Researcher: The target is a DUF5611 domain-containing protein from Archaea, possibly just one domain of it, and the binder is a nanobody.

Target sequence: MREYPIKKNHRIDDEMLHSLMKEIFGNVSREGDFLVSSYGSLDVIRVKFSGKNLLVETSSNNKKELYQETISRYNNFIERATGYSAKERKKLLTKI

Starting nanobody: EVQLVESGGGLVQAGGSLRLSCVASGITLVNGENAWYRQPPGNERDWVATIYDDLTFYADSVKGRFTVSRDNAKNTLYLQMNSLEPEDTATYYCWDFEKKIWGQGTLVTVSS

Structure prediction before any mutation:
Amino acid sequence: MREYPIKKNHRIDDEMLHSLMKEIFGNVSREGDFLVSSYGSLDVIRVKFSGKNLLVETSSNNKKELYQETISRYNNFIERATGYSAKERKKLLTKI
Amino acid sequence: EVQLVESGGGLVQAGGSLRLSCVASGITLVNGENAWYRQPPGNERDWVATIYDDLTFYADSVKGRFTVSRDNAKNTLYLQMNSLEPEDTATYYCWDFEKKIWGQGTLVTVSS
Repeated sequence: MREYPIKKNHRIDDEMLHSLMKEIFGNVSREGDFLVSSYGSLDVIRVKFSGKNLLVETSSNNKKELYQETISRYNNFIERATGYSAKERKKLLTKI
Repeated sequence: EVQLVESGGGLVQAGGSLRLSCVASGITLVNGENAWYRQPPGNERDWVATIYDDLTFYADSVKGRFTVSRDNAKNTLYLQMNSLEPEDTATYYCWDFEKKIWGQGTLVTVSS
């Protein structure tokens, strides 16, 4: 389970998150407080808001041939959901 | 200069465990896409596991026995190998997808 900070002034609400998951992963359902999708090498992508962060939980499968496309889609999702690119998130984790 | 250096290989009995390390210099592995491959004697280099951010993916032959991980503070990729079998005998290589470089490899020999 991973928390991703949402960029200051990036606007995302529950309806927008639902629509985004449907667009990027091609499916979305609701399970309690979580929105849940599956795509490629990820059997489960569970997402909810956690304060100013996005909480994401994933479960992988063994479909080797799909994981590169899965990573690409996952990155696109996180960037559009949070406003931070993969490069920006890497910079946030590499300290001063 | 970007460099990946594997270590931790050796001779181990079937059923045993080893932890391989891949230390990176000239590049940060934080949130990166990195993989372990292996080349059994006289065979092609086979994919073993990939880590991207906190996502992990495994070949069917090693799932449940091997674990890939990364220590950001040490800029090091790990492969924990449990329940080793003679078929796991190979030279193990780490790979960086961004720079497209290999390490020099570390030999693991599993005896029956």

Where on the target does the nanobody sit?

Modeller: The site spans helices carrying target Y67, I71, Y74 and N75, strands carrying R2, Y4 and T58, and loop residues such as S41 and L42. A further helical stretch supplies R89, K90, L93 and T94. Numbering is sequential along each chain, with no antibody scheme. All structures and outcomes here are computed rather than measured, each effect coming from a comparison of predicted interfaces.

Researcher: Does the nanobody bind the target better with T56K, in CDR2?

Modeller: No, predicted binding is about the same, so the starting design remains the running best. Binder T56 hydrogen-bonds to target S60 through its backbone, and lysine keeps that bond, which probably explains the tolerance. A backbone hydrogen bond from binder T28 to target K90 disappears without evident cost.

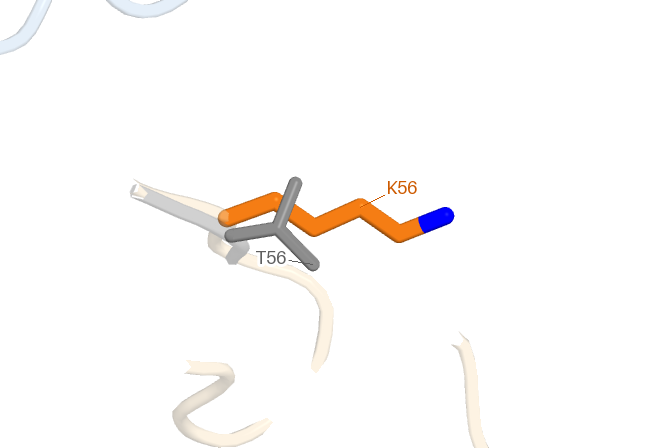
Close-up of T56K, with the old side chain gray and the new one orange; target residues, blue in the close-ups, are too distant to appear here. In every panel, a dashed line is a polar contact in that particular model; the text follows the consensus of the predictions, so the two can differ.

Researcher: Would the Y52R variant, also in CDR2, bind less well than the running best?

Modeller: Yes, far less well in the prediction. Binder Y52 lies against target I71 and N75 and hydrogen-bonds to N75. With arginine, no reliable placement emerges. A flexible, charged chain may be a poor substitute for a flat ring on this helical surface.

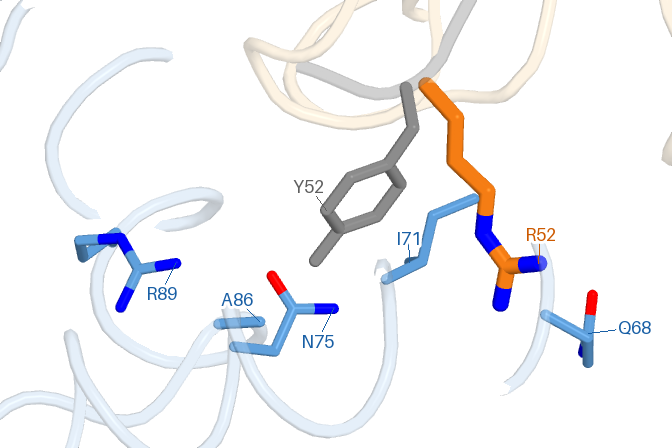
Y52R is shown with target Q68, I71, N75, A86 and R89.

Researcher: Tell me what F57I does to affinity for the target.

Modeller: It lowers predicted affinity. Binder F57, in CDR2, nestles against target S41, Y67 and I71. Isoleucine is still hydrophobic, but it is shorter and branched, and may not span that patch. Its position is too uncertain to assign contacts.

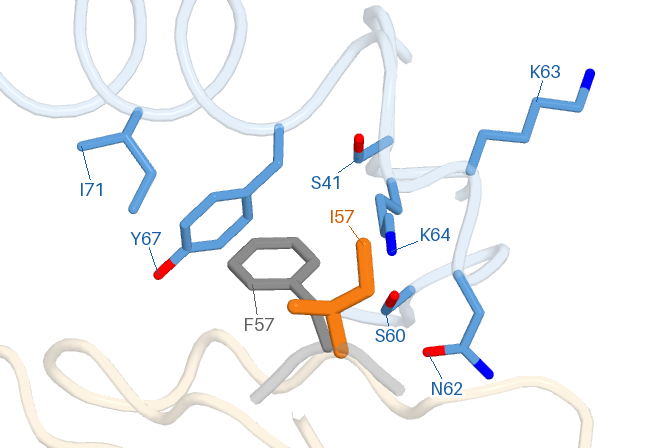
F57I is shown with nearby target residues, including S41, S60, Y67 and I71.

Researcher: Which direction does binding move with Y52V?

Modeller: Downward, by prediction. The variant has no dependable pose, but valine lacks both the ring that meets target I71 and a polar side-chain group for target N75. Being hydrophobic seems insufficient at this position.

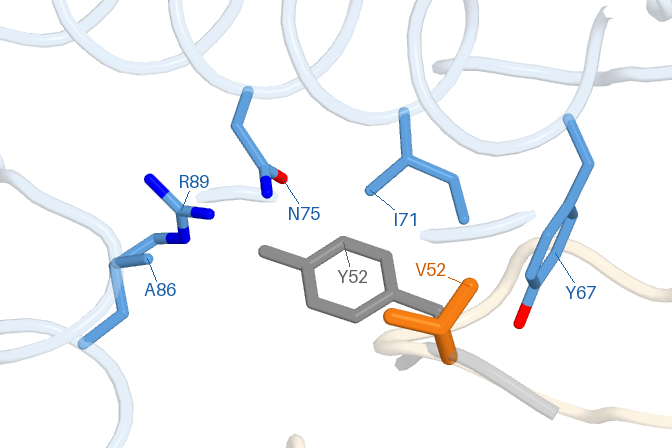
Y52V appears alongside target Y67, I71, N75, A86 and R89.

Researcher: With F57D, would the binder hold onto the target more firmly?

Modeller: No, it is expected to hold far less firmly. Aspartate cannot be placed with confidence. In the old pose it would bring a charge to the spot where the phenyl ring meets target Y67 and I71, probably giving up water with no compensating partner.

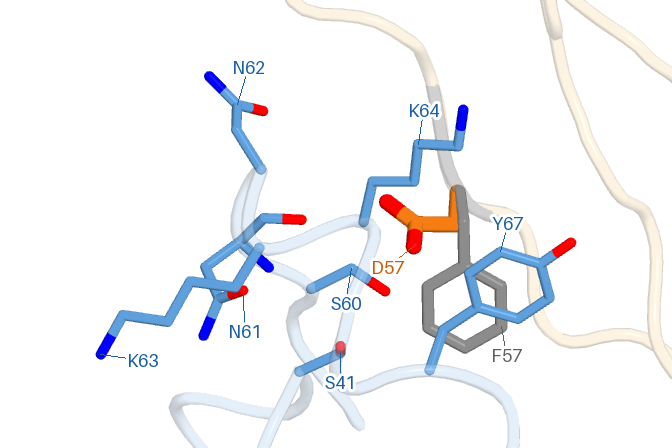
F57D is laid onto the earlier design's pose, near target residues including S41, S60, N62 and Y67.

Researcher: Up, down, or flat: binding after F57L?

Modeller: Down, in the prediction. Leucine is nearer to phenylalanine in shape, yet its arrangement against the target is also unresolved. Together with isoleucine, it suggests that the patch around target Y67 prefers a broad aromatic face to an aliphatic chain.

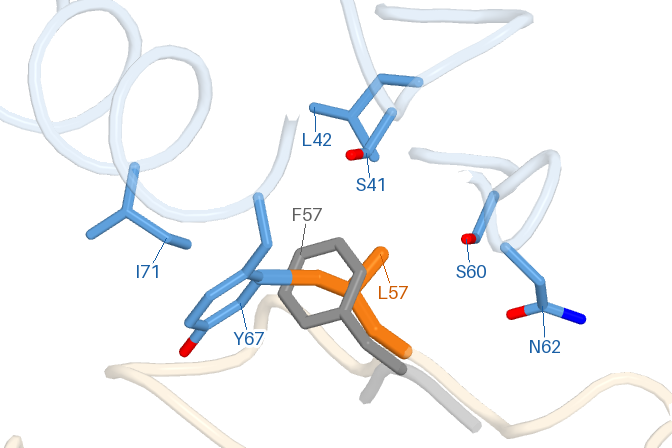
F57L is drawn with target S41, L42, S60, N62, Y67 and I71.

Researcher: Does the binder do better with F57S?

Modeller: No, predicted binding is far worse. There is no trustworthy pose to read, but a small, polar serine would presumably leave target Y67 and I71 uncovered. Both polar replacements for binder F57 fare worse than the aliphatic ones, so hydrophobic bulk appears to matter.

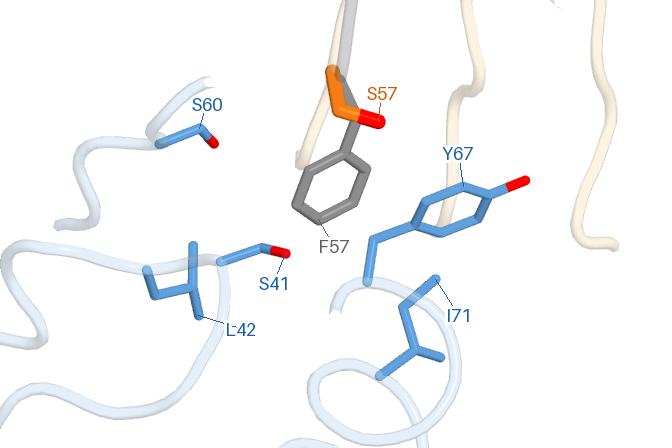
F57S is laid onto the earlier design's pose, beside target S41, L42, S60, Y67 and I71.

Researcher: Would the Y58G variant bind less well than the running best?

Modeller: No, it is predicted to bind about as well. Binder Y58, in CDR2, only grazes target N62, and glycine does the same. This ring seems to add little to the interface, despite sitting next to binder F57. The starting design is still the running best.

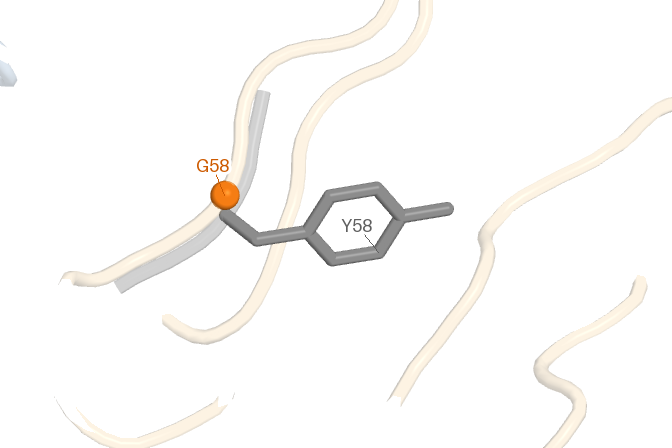
Close-up of Y58G, with no target residue near enough to be drawn.

Researcher: Tell me what D54Q, in CDR2, does to affinity.

Modeller: It raises predicted affinity, and the variant becomes the running best. Binder D54 forms a salt bridge with target R2. Glutamine gives that up, but hydrogen-bonds to the backbone of target M1, R2 and V56 and to target Y74, while resting against M1 and R2. Its longer side chain ends in an amide that both donates and accepts hydrogen bonds, which likely suits the available backbone groups. The backbone bond from binder T28 to target K90 drops out.

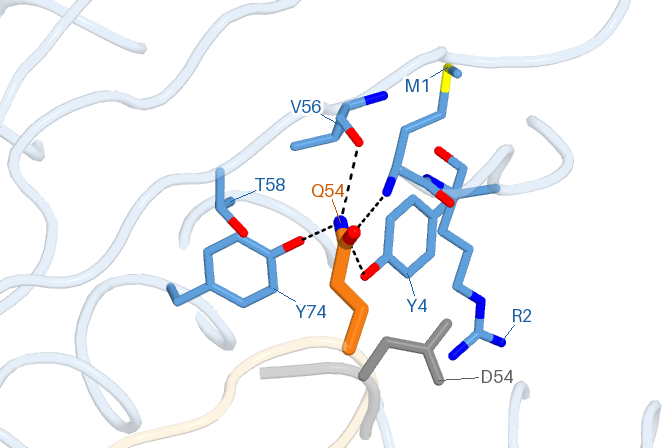
D54Q is shown with target M1, R2, Y4, V56, T58 and Y74.

Researcher: With that glutamine carried forward, which direction does binding move with Q54G?

Modeller: Predicted binding moves downward. Glycine loses the amide's hydrogen bonds and only skims target R2, Y4 and T58. Elsewhere, binder T50 loses its hydrogen bond and packing with target Y67, and binder D60 its hydrogen bond to target N62, so the effect may spread beyond the edited position.

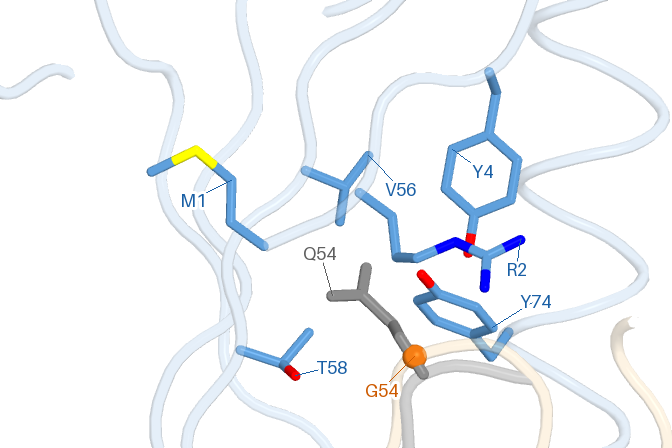
Q54G appears among target M1, R2, Y4, V56, T58 and Y74.

Researcher: If the binder carried L55Q, would it hold on more firmly?

Modeller: No, far less firmly, as modelled. In the running best, CDR2 residue L55 sits among target L42, T58, I71 and Y74, a largely hydrophobic cluster. Glutamine's placement is uncertain. The amide that helps one position earlier probably finds too few polar partners here to repay its burial.

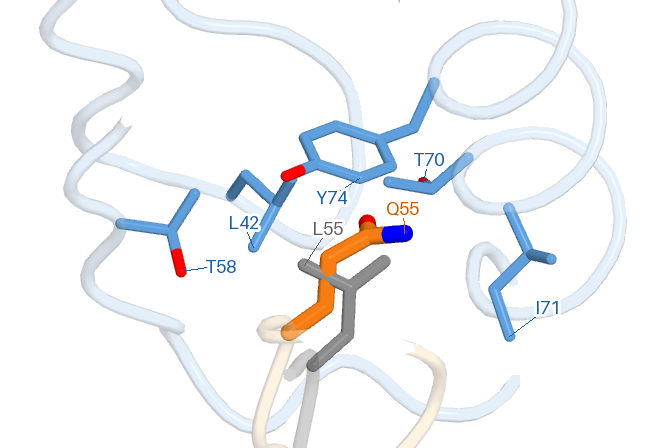
L55Q is drawn with target L42, T58, T70, I71 and Y74.

Researcher: Up, down, or flat: binding after Q54L?

Modeller: Down, by prediction. Leucine leans on target R2 and Y4, but its side chain cannot hydrogen-bond to the target's backbone or Y74. Since it is similar in size to glutamine, the advantage of binder Q54 seems to come from the amide more than from filling space.

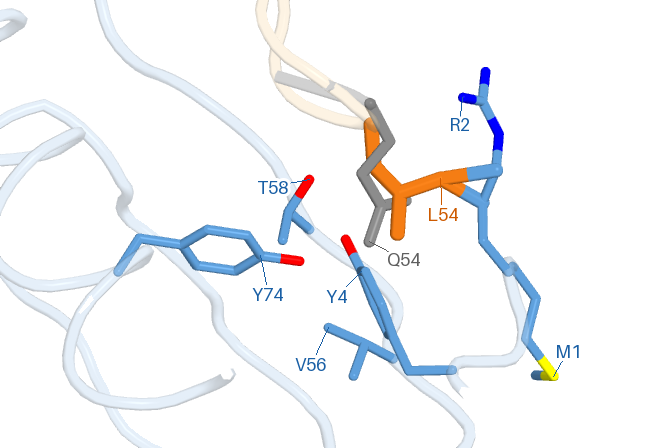
Q54L is shown beside target M1, R2, Y4, V56, T58 and Y74.

Researcher: Does the nanobody bind better with T50F, in CDR2?

Modeller: No, computed binding is about the same, and the edit is not kept. Binder T50 touches target Y67 and hydrogen-bonds to it. Phenylalanine trades that bond for contact with both Y67 and I71. Meanwhile binder F57 loses its contact with target I71, and binder D60 and K63 lose interactions with target N62. The gains and losses may simply cancel.

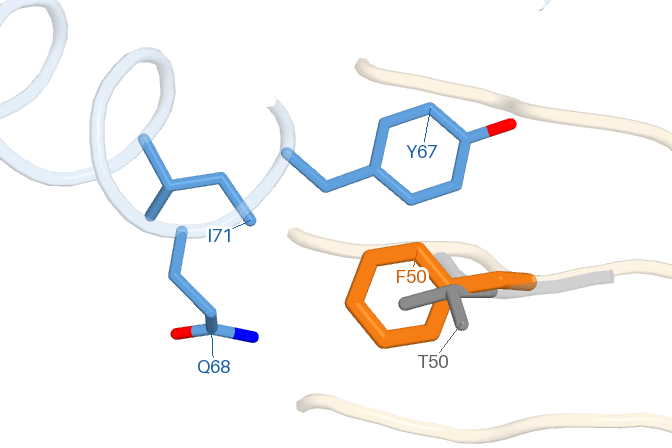
T50F appears with target Y67, Q68 and I71.

Researcher: Would the N31D variant, in CDR1, bind less well than the running best?

Modeller: No, it is predicted to bind better. Binder N31 hydrogen-bonds to target R2, and aspartate turns that contact into a salt bridge. The shape hardly changes, so the negative charge beside the arginine is the likely benefit. The running best now carries N31D+D54Q.

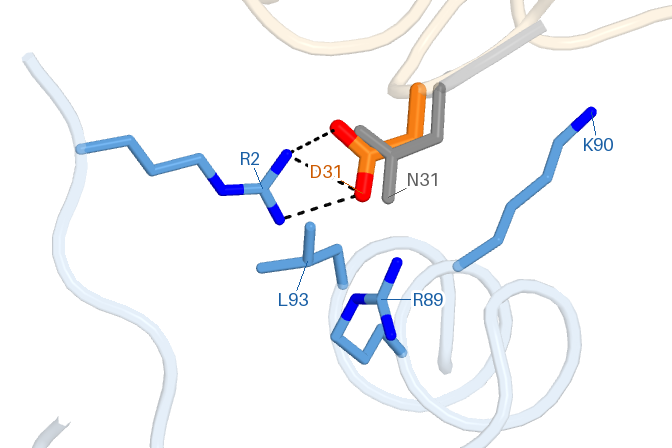
N31D is shown with target R2, R89, K90 and L93.

Researcher: Tell me what Y52M does to affinity.

Modeller: It lowers predicted affinity sharply. Methionine still lies against target I71 and N75, but the hydrogen bond to N75 is gone, and regaining the backbone bond from binder T28 to target K90 does not compensate. Taken with arginine and valine, this suggests the site favors tyrosine's combination of a rigid ring and a hydroxyl, though no variant separates those features.

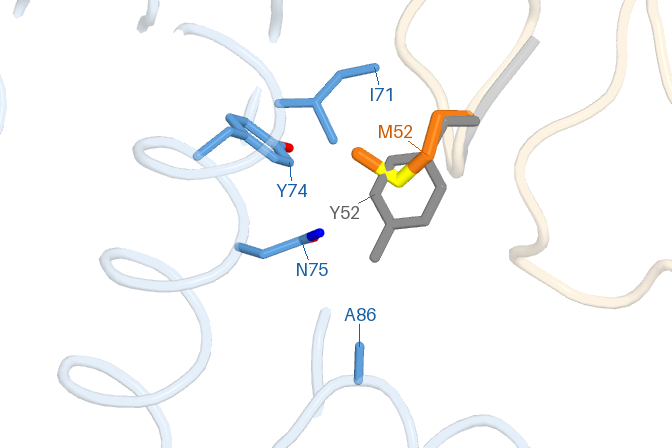
Y52M is drawn beside target I71, Y74, N75 and A86.

Researcher: Which direction does binding move with D31T?

Modeller: Downward, as predicted. Threonine loses the salt bridge to target R2 and makes only glancing contact with R2, K90 and L93. Binder D53 also loses its salt bridge to target R89, and binder V30 its contact with target T94, although binder T28 regains its backbone bond to target K90. This again points to the value of a negative charge at binder position 31.

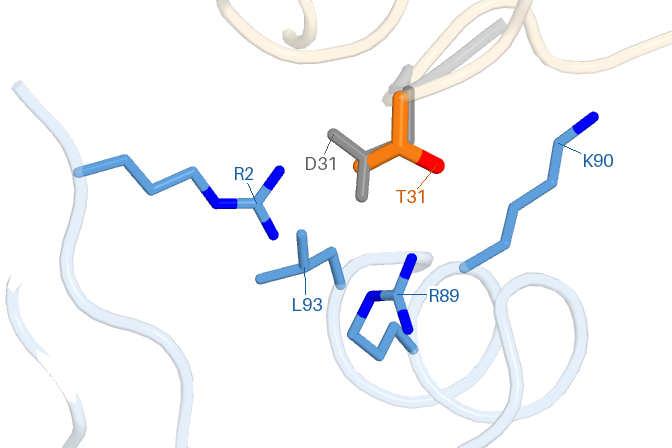
D31T appears with target R2, R89, K90 and L93.

Researcher: Would F57Y give the binder a firmer hold?

Modeller: No, the modelled hold is weaker. Tyrosine gains a hydrogen bond to target S41 and contacts S41, S60 and Y67, but no longer I71. Binder framework residue W47 loses its packing against target Y67, and binder T50 its hydrogen bond to that residue. Accommodating the hydroxyl may shift the ring and disturb its neighbors, costing more than the new bond returns.

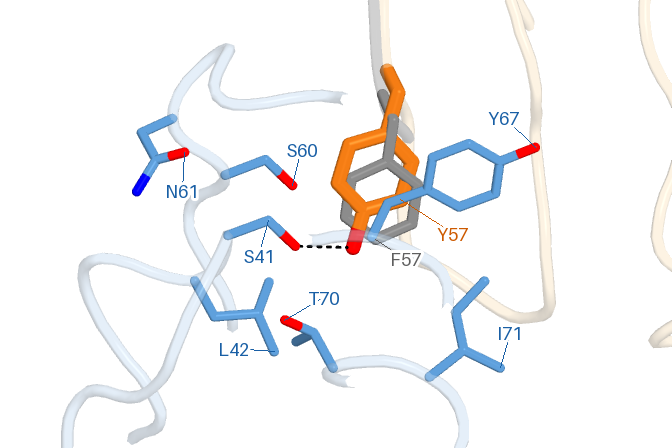
F57Y is shown with target residues including S41, S60, Y67 and I71.

Researcher: Up, down, or flat: binding after E33V, in CDR1?

Modeller: Far down, in the prediction. In the running best, binder E33 only brushes target Y67, Q68 and I71. Valine makes no consistent contact, while binder T28 gains packing and a backbone hydrogen bond with target K90. These contacts do not explain so large a drop.

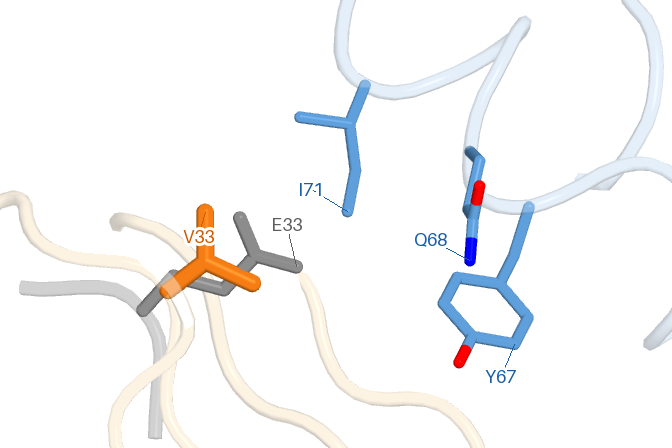
E33V is drawn with target Y67, Q68 and I71.

Researcher: Which design comes out best overall?

Modeller: The one carrying N31D+D54Q. It is predicted to bind far better than the starting design, with moderate confidence in its modelled interface.

Final sequence: EVQLVESGGGLVQAGGSLRLSCVASGITLVDGENAWYRQPPGNERDWVATIYDQLTFYADSVKGRFTVSRDNAKNTLYLQMNSLEPEDTATYYCWDFEKKIWGQGTLVTVSS

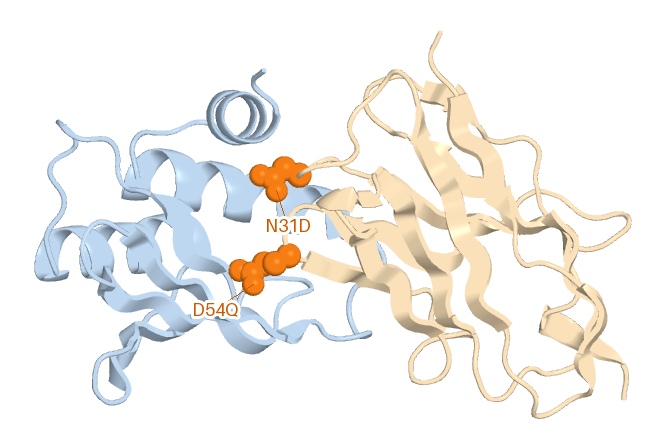
The whole final complex, with the target pale blue, the binder pale orange and the side chains changed by N31D+D54Q as orange spheres.

Researcher: What does this target want from a binder?

Modeller: The predictions favor an interface carried mainly by CDR2, with a hydrophobic center. That means phenylalanine at binder position 57 against target Y67 and I71, leucine at 55 among target L42, T58 and Y74, and tyrosine at 52 to cover target I71 and hydrogen-bond to N75. Near the target's N-terminus they favor polar partners: glutamine at binder position 54 for the target's backbone and Y74, and aspartate at 31 for target R2. Binder D53 forms salt bridges with target R2 and R89, though no variant tests it.

Binder positions 50, 56 and 58 each tolerate the edit tried there, without gain. The predictions argue against small polar or charged residues at binder position 57, where even leucine and tyrosine fall short, and against an amide at 55, replacing Y52, or removing the amide at 54 or the charge at 31. They also favor keeping binder E33 over valine, however slight its contacts look.